The target was the antibiotic biosynthesis monooxygenase from Paracoccaceae.

Target sequence: MGPPGMSLYVTARFRARAGQADQLIPLLVELADHSRTEPGCLSYDYFRSGDRFTSFEHWATPQAETGHNQTAYLDAILTRILPLLDGRPEVTRWSRLSQDDDRGRTGAVRED

Starting nanobody (VHH), numbered sequentially along the chain: EVQLVESGGGLVQPGGSLRLSCAASGRINDAYLRAWYRQAPGKGRELVAGIDYWDDIKYADSVKGRFTISRDNAKNTLYLQMNSLRPEDTAVYYCAAPNSWYGFGDDVGPDYYRYWGQGTLVTVSS

Predicted structure:
Amino acid sequence: MGPPGMSLYVTARFRARAGQADQLIPLLVELADHSRTEPGCLSYDYFRSGDRFTSFEHWATPQAETGHNQTAYLDAILTRILPLLDGRPEVTRWSRLSQDDDRGRTGAVRED
Amino acid sequence: EVQLVESGGGLVQPGGSLRLSCAASGRINDAYLRAWYRQAPGKGRELVAGIDYWDDIKYADSVKGRFTISRDNAKNTLYLQMNSLRPEDTAVYYCAAPNSWYGFGDDVGPDYYRYWGQGTLVTVSS
């Protein structure tokens, strides 16, 4: 049970339309640079493998990510980005695993 | 600012059909998920159907095969064709739109949507 305002990790995975991957790059770099200036953005990066892309985002609170998703800036740049995508981005919100999650606290673990 | 206005509700007999329309004034990004919700007396709002930019569609199980969501982006209008209507479909129907790009996912509920129309009443009765 974490404290109020626990941080949030987000990935958004997507593919470029055929032939469009290079056009995405400057838009994604611009979006990441802008996002890093927003309240509560701890980090924001994009990564590419061929025509596949993902963000890796870290927000101080869920409210910071909500605020990001409601900015006029994001609304505007998405009109330029989404036509270049082959389908809907898959967005996943993650909780960071803790030391306690690692310990295998369910008992009945047999040695060896 | 965005306003959503529903129309097309009314009184219809069981087995009948209605077509609901939702006209938007102001700018809604075409990439954003658009949805119909309904609220029966004494119940919470429930999703009826949603559609996203890529025309991926989700229906409530109770309406699947009977209702069809569609949109016309040039007219900034969302539609719900309702066939084989049942008394259980009696509700106020609302269209909803977010102010963010989120698509369908685990977090899609009424709180995801920023803009709501005032609703249009559909009554299915003999």
């Amino acid at each position: 049970m974490g404290p109020p305002g626990m941080s949030l990790y987000v990935t958004a995975r997507f593919r470029a339309r055929a032939g469009q991957a290079d056009q995405l790059i400057p838009l994604l770099v611009e979006l990441a640079d802008h996002s890093r200036t927003e309240p509560g953005c701890l980090s924001y990066d994009y990564f590419r493998s061929g025509d596949r892309f993902t963000s890796f985002e870290h927000w101080a609170t869920p409210q910071a990510e909500t605020g990001h998703n409601q900015t006029a800036y994001l609304d505007a740049i998405l009109t330029r980005i989404l036509p270049l995508l082959d389908g809907r981005p898959e967005v996943t919100r993650w909780s960071r695993l803790s030391q306690d999650d690692d310990r295998g606290r369910t008992g009945a673990v047999r040695e060896d | 600012e965005v306003q959503l206005v529903e129309s097309g509700g009314g009184l219809v007999q069981p087995g009948g059909s209605l077509r609901l329309s939702c006209a938007a004034s102001g700018r809604i990004n075409d990439a954003y998920l658009r949805a119909w919700y309904r609220q029966a007396p004494g119940k919470g709002r429930e999703l009826v159907a949603g559609i996203d930019y890529w025309d991926d569609i989700k229906y409530a199980d109770s309406v699947k095969g009977r209702f069809t969501i569609s949109r016309d982006n040039a007219k900034n209008t969302l539609y719900l064709q309702m066939n084989s209507l049942r008394p259980e479909d009696t509700a106020v129907y609302y269209c909803a739109a977010p102010n963010s790009w989120y698509g369908f996912g685990d977090d899609v509920g009424p709180d995801y949507y920023r803009y709501w129309g005032q609703g249009t009443l559909v009554t299915v009765s003999s």

All structures and binding outcomes described here were predicted by modelling, and none was measured.

## Round 1: Trp101Leu and Asp107Ala

When introduced into the starting binder, Trp101Leu and Asp107Ala were predicted to impair binding. In the binder's CDR3 loop, Trp101 had rested against the target's hydrophobic Leu74, Leu78 and Pro89, whereas Asp107 had no stable contact. The variant could not be placed on the target with confidence, leaving its new contacts unknown. Leucine may have been too small to cover this patch, although the two mutations were not separated. The starting design remained the running best.

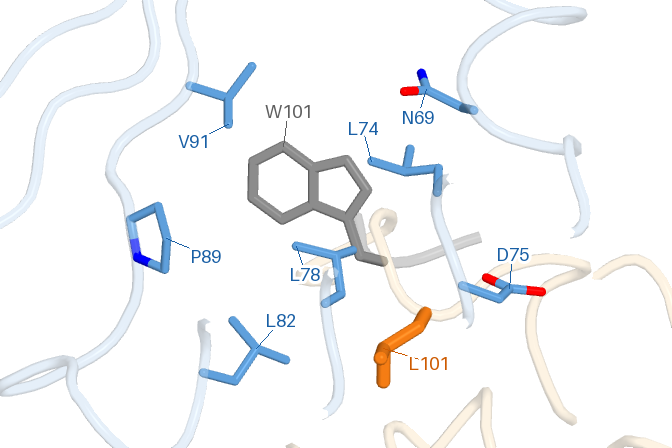
Trp101Leu is shown near target Leu74, Leu78 and Pro89, with the old side chain gray, the new one orange and target residues blue. Only one of the repeated predictions is pictured each time, with dashes for its possible hydrogen bonds; some don't hold up in repeat predictions, and the text doesn't count them.

## Round 2: Tyr53Phe and Trp54Tyr

With Tyr53Phe and Trp54Tyr made together in CDR2, the binder was expected to bind worse. Its Tyr53 had only grazed target Leu82 and Pro83, but its Trp54 had lain across Leu82 and the adjoining target loop at Leu85, Gly87, Arg88 and Pro89. No reliable binding geometry emerged for the variant. A smaller ring at position 54 might have covered that loop less fully, though the hydroxyl lost at 53 could also have mattered. Neither mutation was kept.

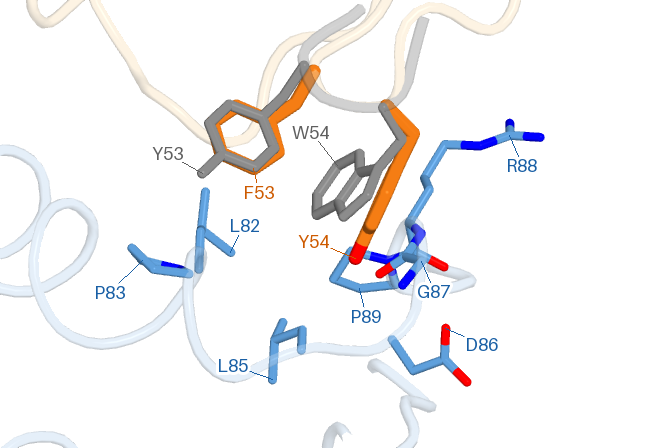
Tyr53Phe and Trp54Tyr are overlaid on the earlier design's pose, beside target Leu82, Pro83 and Leu85 to Pro89.

## Round 3: Asp56Glu and Pro98Ile

Judged against the running best, Asp56Glu and Pro98Ile conferred improved predicted binding. In CDR2, Glu56 preserved the aspartate's salt bridge to target Arg88 and, being one methylene longer, also lay against that residue. In CDR3, Ile98 met target Gln70, where proline had made no steady contact. The binder shifted on the target, and its Asn99 came to rest against target Asp75, forming hydrogen bonds to that residue's backbone and to Thr79.

The longer acid, the release of proline's backbone constraint, or both could have accounted for the gain. The pair was carried forward as the new running best.

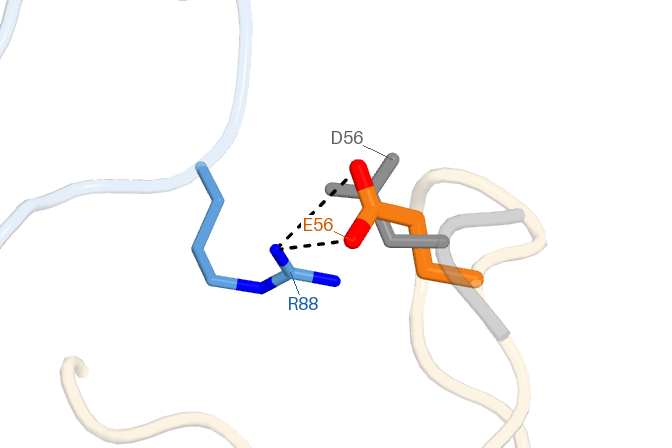
Asp56Glu is shown beside target Arg88.

## Round 4: Asp55Glu

Introducing Asp55Glu had no appreciable effect on predicted binding. Neither acid made a lasting contact with the target from this CDR2 position. Unlike its neighbour at 56, the lengthened side chain apparently had no partner within reach, and Asp55 was retained.

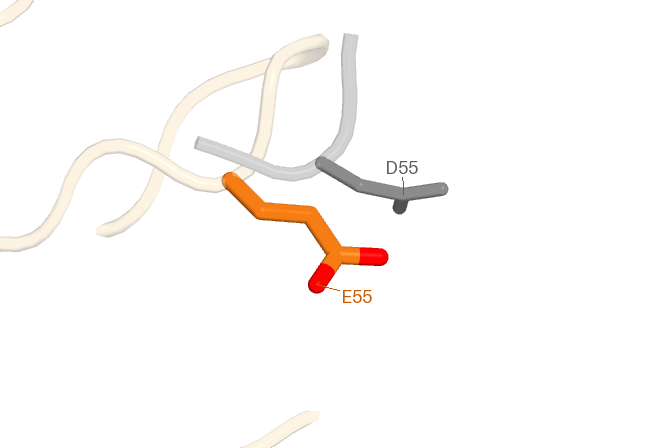
Asp55Glu is shown with no target residue close enough to draw.

## Round 5: Tyr102Leu

With Tyr102Leu in CDR3, the binder was expected to bind about equally well. Tyrosine had formed hydrogen bonds to target Glu65 and Arg93 while nestling among those residues, Asn69 and Val91. Leucine kept only the Val91 contact, and a backbone hydrogen bond between binder Asp106 and target Arg93 also disappeared. The tolerance of these losses suggested that hydrophobic contact with Val91 might suffice here. The running best kept Tyr102.

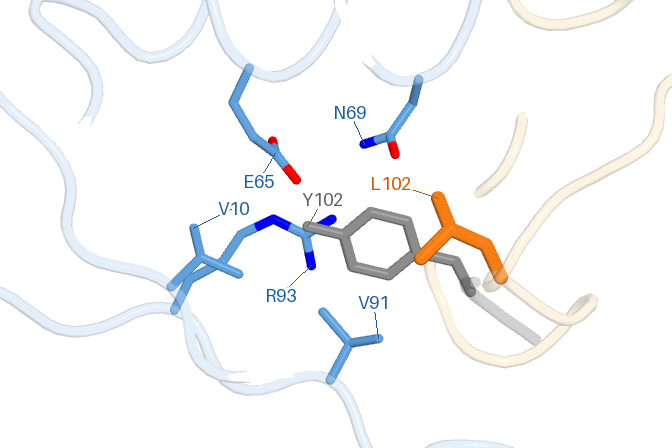
Tyr102Leu is shown among target Val10, Glu65, Asn69, Val91 and Arg93.

## Round 6: Phe104Ile

Relative to the running best, Phe104Ile conferred a large improvement in predicted binding. This CDR3 position had made a backbone hydrogen bond to target Arg88 in the starting design, but by this stage neither phenylalanine nor isoleucine touched the target consistently. Elsewhere, binder Asp106 lost its backbone hydrogen bond to target Arg93.

The contacts therefore did not explain the gain. One possibility was that the smaller, β-branched side chain favoured a loop conformation better suited to the target. Ile104 joined Glu56 and Ile98 in the running best.

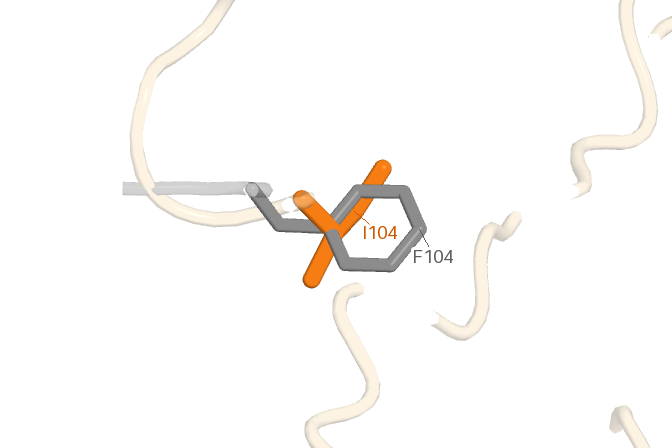
Phe104Ile is shown with no target residue near enough to include.

## Round 7: Tyr112Ala

When introduced into this binder, Tyr112Ala was predicted to impair binding. The CDR3 tyrosine had lain against target Glu65, Thr66, Asn69 and Arg93, with hydrogen bonds to Glu65 and Arg93 and a backbone hydrogen bond to Gln70. Alanine merely brushed Gln70. The ring and its hydroxyl had thus linked a target helix to a neighbouring strand, a span that a methyl group presumably could not cover. The mutation was discarded.

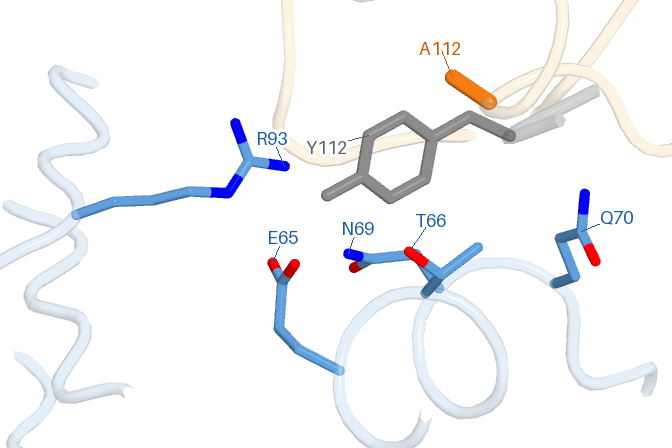
Tyr112Ala is shown with target Glu65, Thr66, Asn69, Gln70 and Arg93.

## Round 8: Asp111Gly

With Asp111Gly, the binder was expected to bind about as well as before. Aspartate and glycine both formed a backbone hydrogen bond from this CDR3 position to target Gln70. Because that interaction did not need the carboxylate, the side chain was probably dispensable. The running best was unchanged.

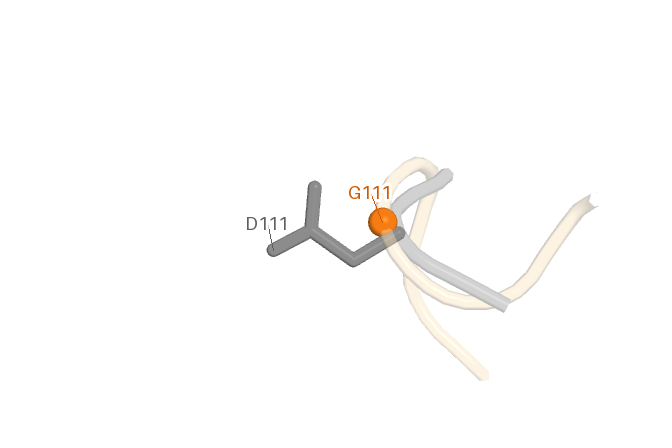
Asp111Gly is shown without target residues, none being close enough to draw.

## Round 9: Lys58Asn

Compared with the running best, Lys58Asn conferred diminished predicted binding. Neither residue engaged the target steadily from this CDR2 position, so direct contacts offered no explanation. An indirect effect on loop shape or local charge was conceivable, and Lys58 was retained.

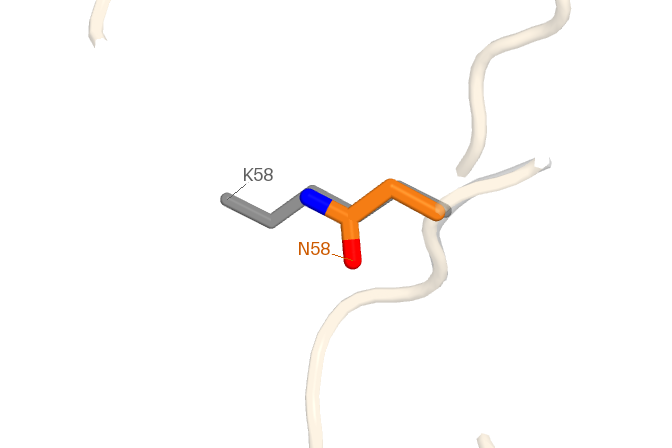
Lys58Asn is shown with no target residue within drawing range.

## Round 10: Ser100Gly

Placing Ser100Gly in CDR3 impaired modelled binding. Serine had made only glancing contact with target Asn69, Leu78 and Leu82, and glycine kept just the light touch on Leu82. Binder Tyr112 also lost its contact with target Thr66. Glycine's added flexibility may have loosened the loop and disturbed more substantial contacts along it. Ser100 stayed in place.

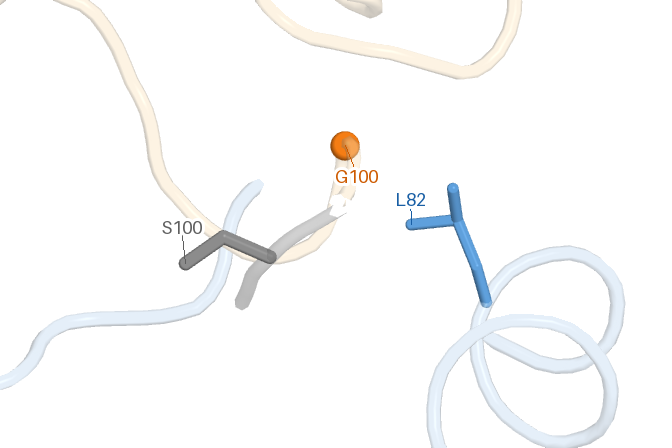
Ser100Gly is shown near target Leu82, with the old binder overlaid on the new pose.

## Round 11: Arg114Trp

With Arg114Trp, the binder was expected to bind far worse. The CDR3 arginine had formed a salt bridge with target Asp75, leaned on Ala72 and donated a hydrogen bond to the backbone of Gln70. Tryptophan replaced these interactions with surface contact at target Gln70 and Thr71. Binder Tyr113 lost its backbone hydrogen bond to Gln70, although binder Asn99 gained contact with target Leu78. A bulky, uncharged ring seemed poorly matched to this polar site, and the mutation was dropped.

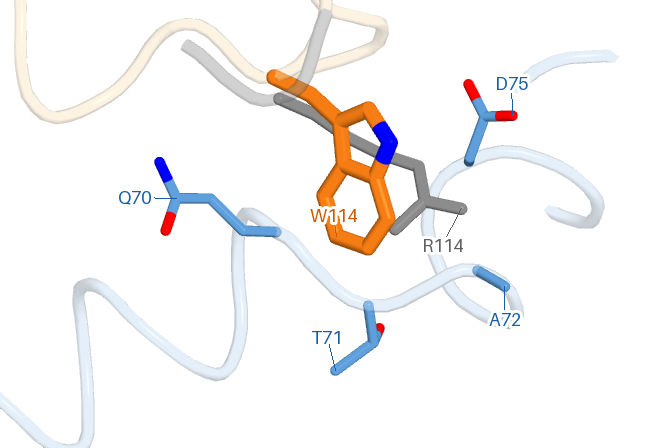
Arg114Trp is shown beside target Gln70, Thr71, Ala72 and Asp75.

## Round 12: Tyr112Asp

Judged against the running best, Tyr112Asp weakened predicted binding. Aspartate formed a salt bridge with target Arg93, and binder Asp106 gained another with target Arg88, but the tyrosine's contacts with target Glu65, Thr66, Asn69 and Gln70 were gone. Together with the alanine result, this suggested that position 112 needed the reach and surface of the ring, which new charge pairs did not replace. Tyr112 was kept.

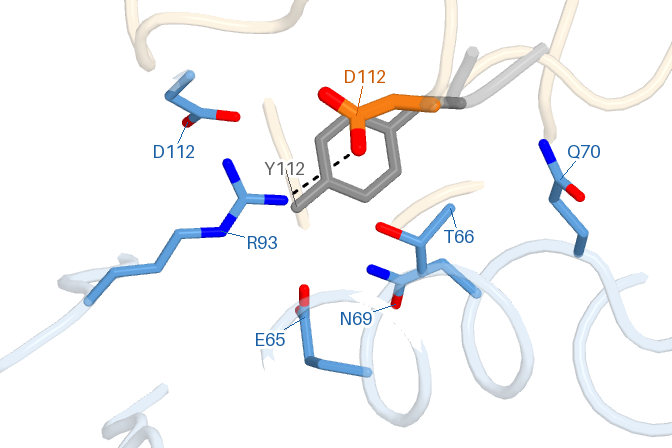
Tyr112Asp is shown with target Glu65, Thr66, Asn69, Gln70 and Arg93.

## Round 13: Arg114Lys

When introduced into the running best, Arg114Lys left predicted binding essentially unchanged. Lysine kept the hydrogen bond to the backbone of target Gln70 and lay against that residue, but lacked the Asp75 salt bridge and the Ala72 contact. Binder Asn99 gained a hydrogen bond to target Asp75, while binder Tyr112 exchanged its hydrogen bond to target Glu65 for one to Asn69.

The salt bridge thus appeared dispensable when a flexible, positively charged donor remained, so its loss alone probably did not explain the tryptophan result. Arg114 was retained.

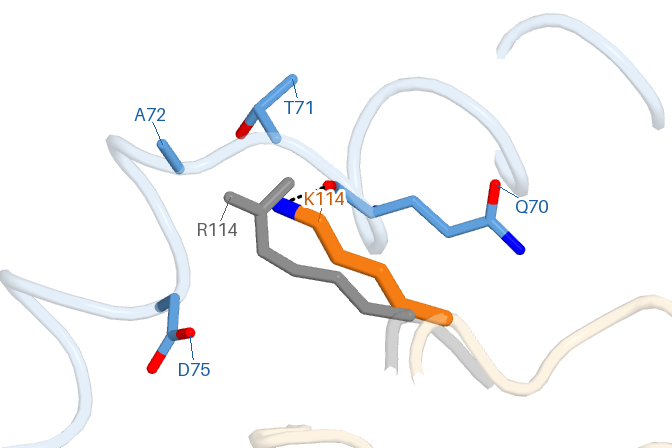
Arg114Lys is shown beside target Gln70, Thr71, Ala72 and Asp75.

## Round 14: Tyr102Trp

With Tyr102Trp, the binder was expected to bind worse. In the running best, tyrosine formed hydrogen bonds to target Glu65 and Arg93 and touched Val91. Tryptophan preserved the Glu65 bond and the Val91 contact, but lay against Arg93 without a hydrogen bond. Since leucine had given up both bonds without penalty in an earlier background, the bulk of the indole was a likelier cause than the missing bond. The mutation was not carried forward.

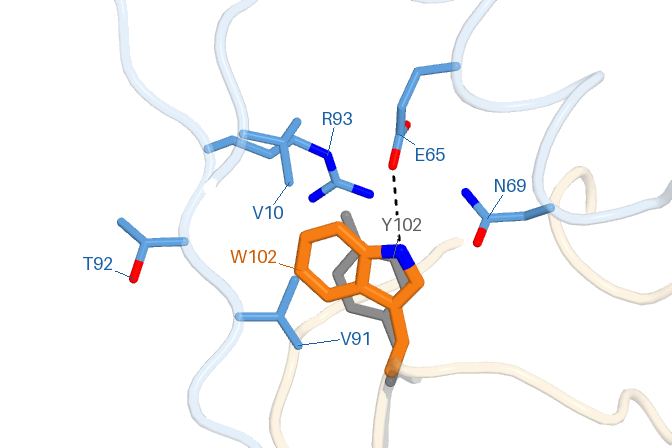
Tyr102Trp is shown among target Glu65, Asn69, Val91 and Arg93.

## Round 15: Ser100Asn and Arg114Phe

Against the running best, Ser100Asn and Arg114Phe conferred greatly diminished predicted binding. Asn100 replaced serine's faint contacts with closer contact and a hydrogen bond to target Asn69. Phe114 settled against target Thr66, Asn69 and Gln70, without arginine's hydrogen bond or salt bridge. Binder Asn99 lost its hydrogen bonds to the target's Asp75 backbone and Thr79, and binder Asp111 lost its backbone bond to Gln70.

The resemblance to Arg114Trp pointed towards the aromatic residue, but a contribution from Asn100 could not be excluded. Both mutations were discarded.

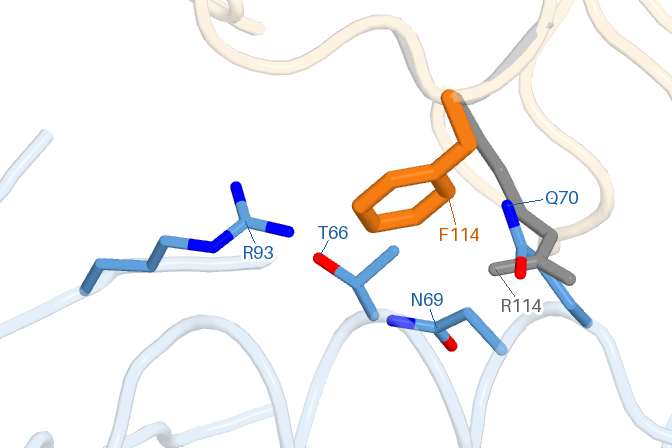
Arg114Phe is shown with target Thr66, Asn69, Gln70 and Arg93, the old binder overlaid on the new pose.

## Round 16: Ser100Asp and Trp101Phe

Introduced together, Ser100Asp and Trp101Phe were predicted to impair binding severely. Binder Trp101 had occupied a hydrophobic site formed by target Phe14, Leu31, Leu78, Ile81, Leu82 and Pro89. Phenylalanine gained Leu85 but no longer reached Phe14 or Leu31. Binder Asp100 only skimmed target Leu78 and Leu82, and binder Tyr112 lost its hydrogen bond to target Glu65 and its contact with Thr66.

Incomplete filling of the site and a charge placed beside leucines were both plausible costs, which this round could not distinguish. Neither mutation was kept.

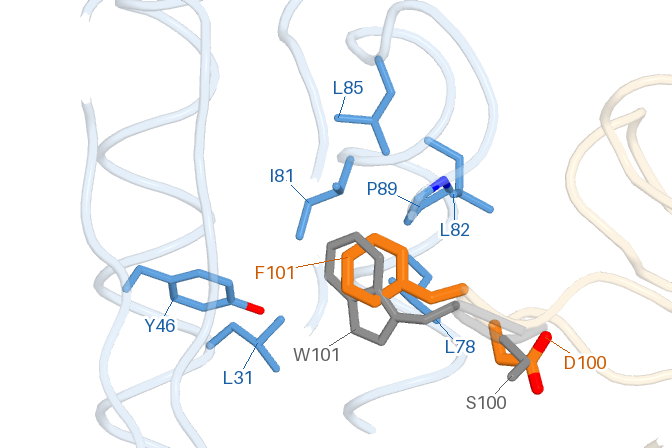
Ser100Asp and Trp101Phe are shown near target Leu31, Leu78, Ile81, Leu82, Leu85 and Pro89.

## Round 17: Tyr115Asp

With Tyr115Asp, the binder was expected to bind about equally well. This CDR3 tyrosine had formed a hydrogen bond to target Asp75, whereas aspartate found no stable partner. Binder Tyr112 meanwhile gained a hydrogen bond to target Asn69. The lost bond may have been minor or offset by the new one, and the running best stood.

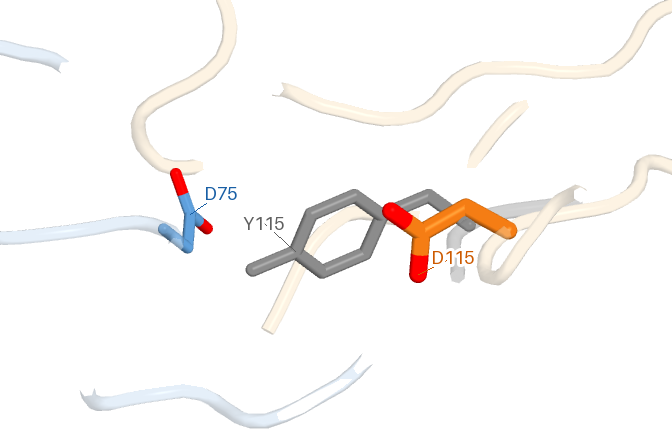
Tyr115Asp is shown beside target Asp75.

## The resulting design

The overall best design carried Asp56Glu, Pro98Ile and Phe104Ile. It was predicted to bind far better than the starting nanobody, with moderate confidence in the modelled interface.

Final sequence: EVQLVESGGGLVQPGGSLRLSCAASGRINDAYLRAWYRQAPGKGRELVAGIDYWDEIKYADSVKGRFTISRDNAKNTLYLQMNSLRPEDTAVYYCAAINSWYGIGDDVGPDYYRYWGQGTLVTVSS

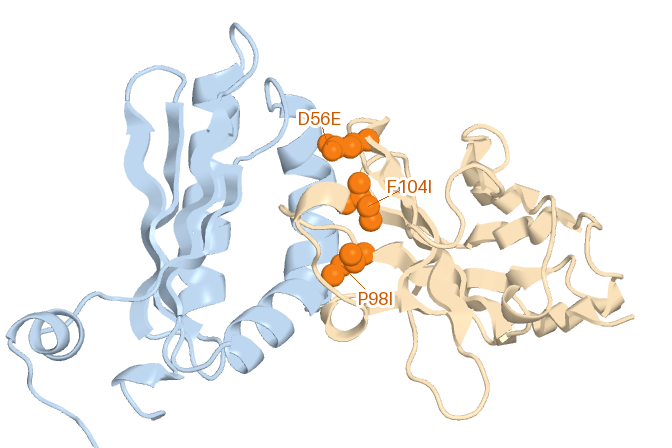
The final complex is shown with the target pale blue, the binder pale orange and the side chains that differ from the start as orange spheres.

The predictions favoured a binder that combined hydrophobic anchoring with polar contacts around it. In CDR3, this meant tryptophan at 101 to fill the site around target Phe14, Leu31 and Leu78, tyrosine at 112 to span target Glu65 and Arg93, and arginine or lysine at 114 to bond to the backbone of target Gln70. In CDR2, Trp54 covered the target loop from Gly87 to Pro89, while acids at 52 and 56 paired with its Arg88. The binder's Arg27, Tyr32 and Asn99 supplied polar partners for target Asp75.

The models also preferred isoleucine to phenylalanine at binder position 104 and lysine to asparagine at 58, for reasons the contacts did not reveal. They tolerated leucine at 102 and the substitutions tried at 55, 111 and 115. They disfavoured aromatic residues at 114, short side chains at 112, tryptophan at 102 and glycine at 100. Smaller replacements for Trp54 and Trp101 also appeared best avoided, although that evidence came only from paired mutations.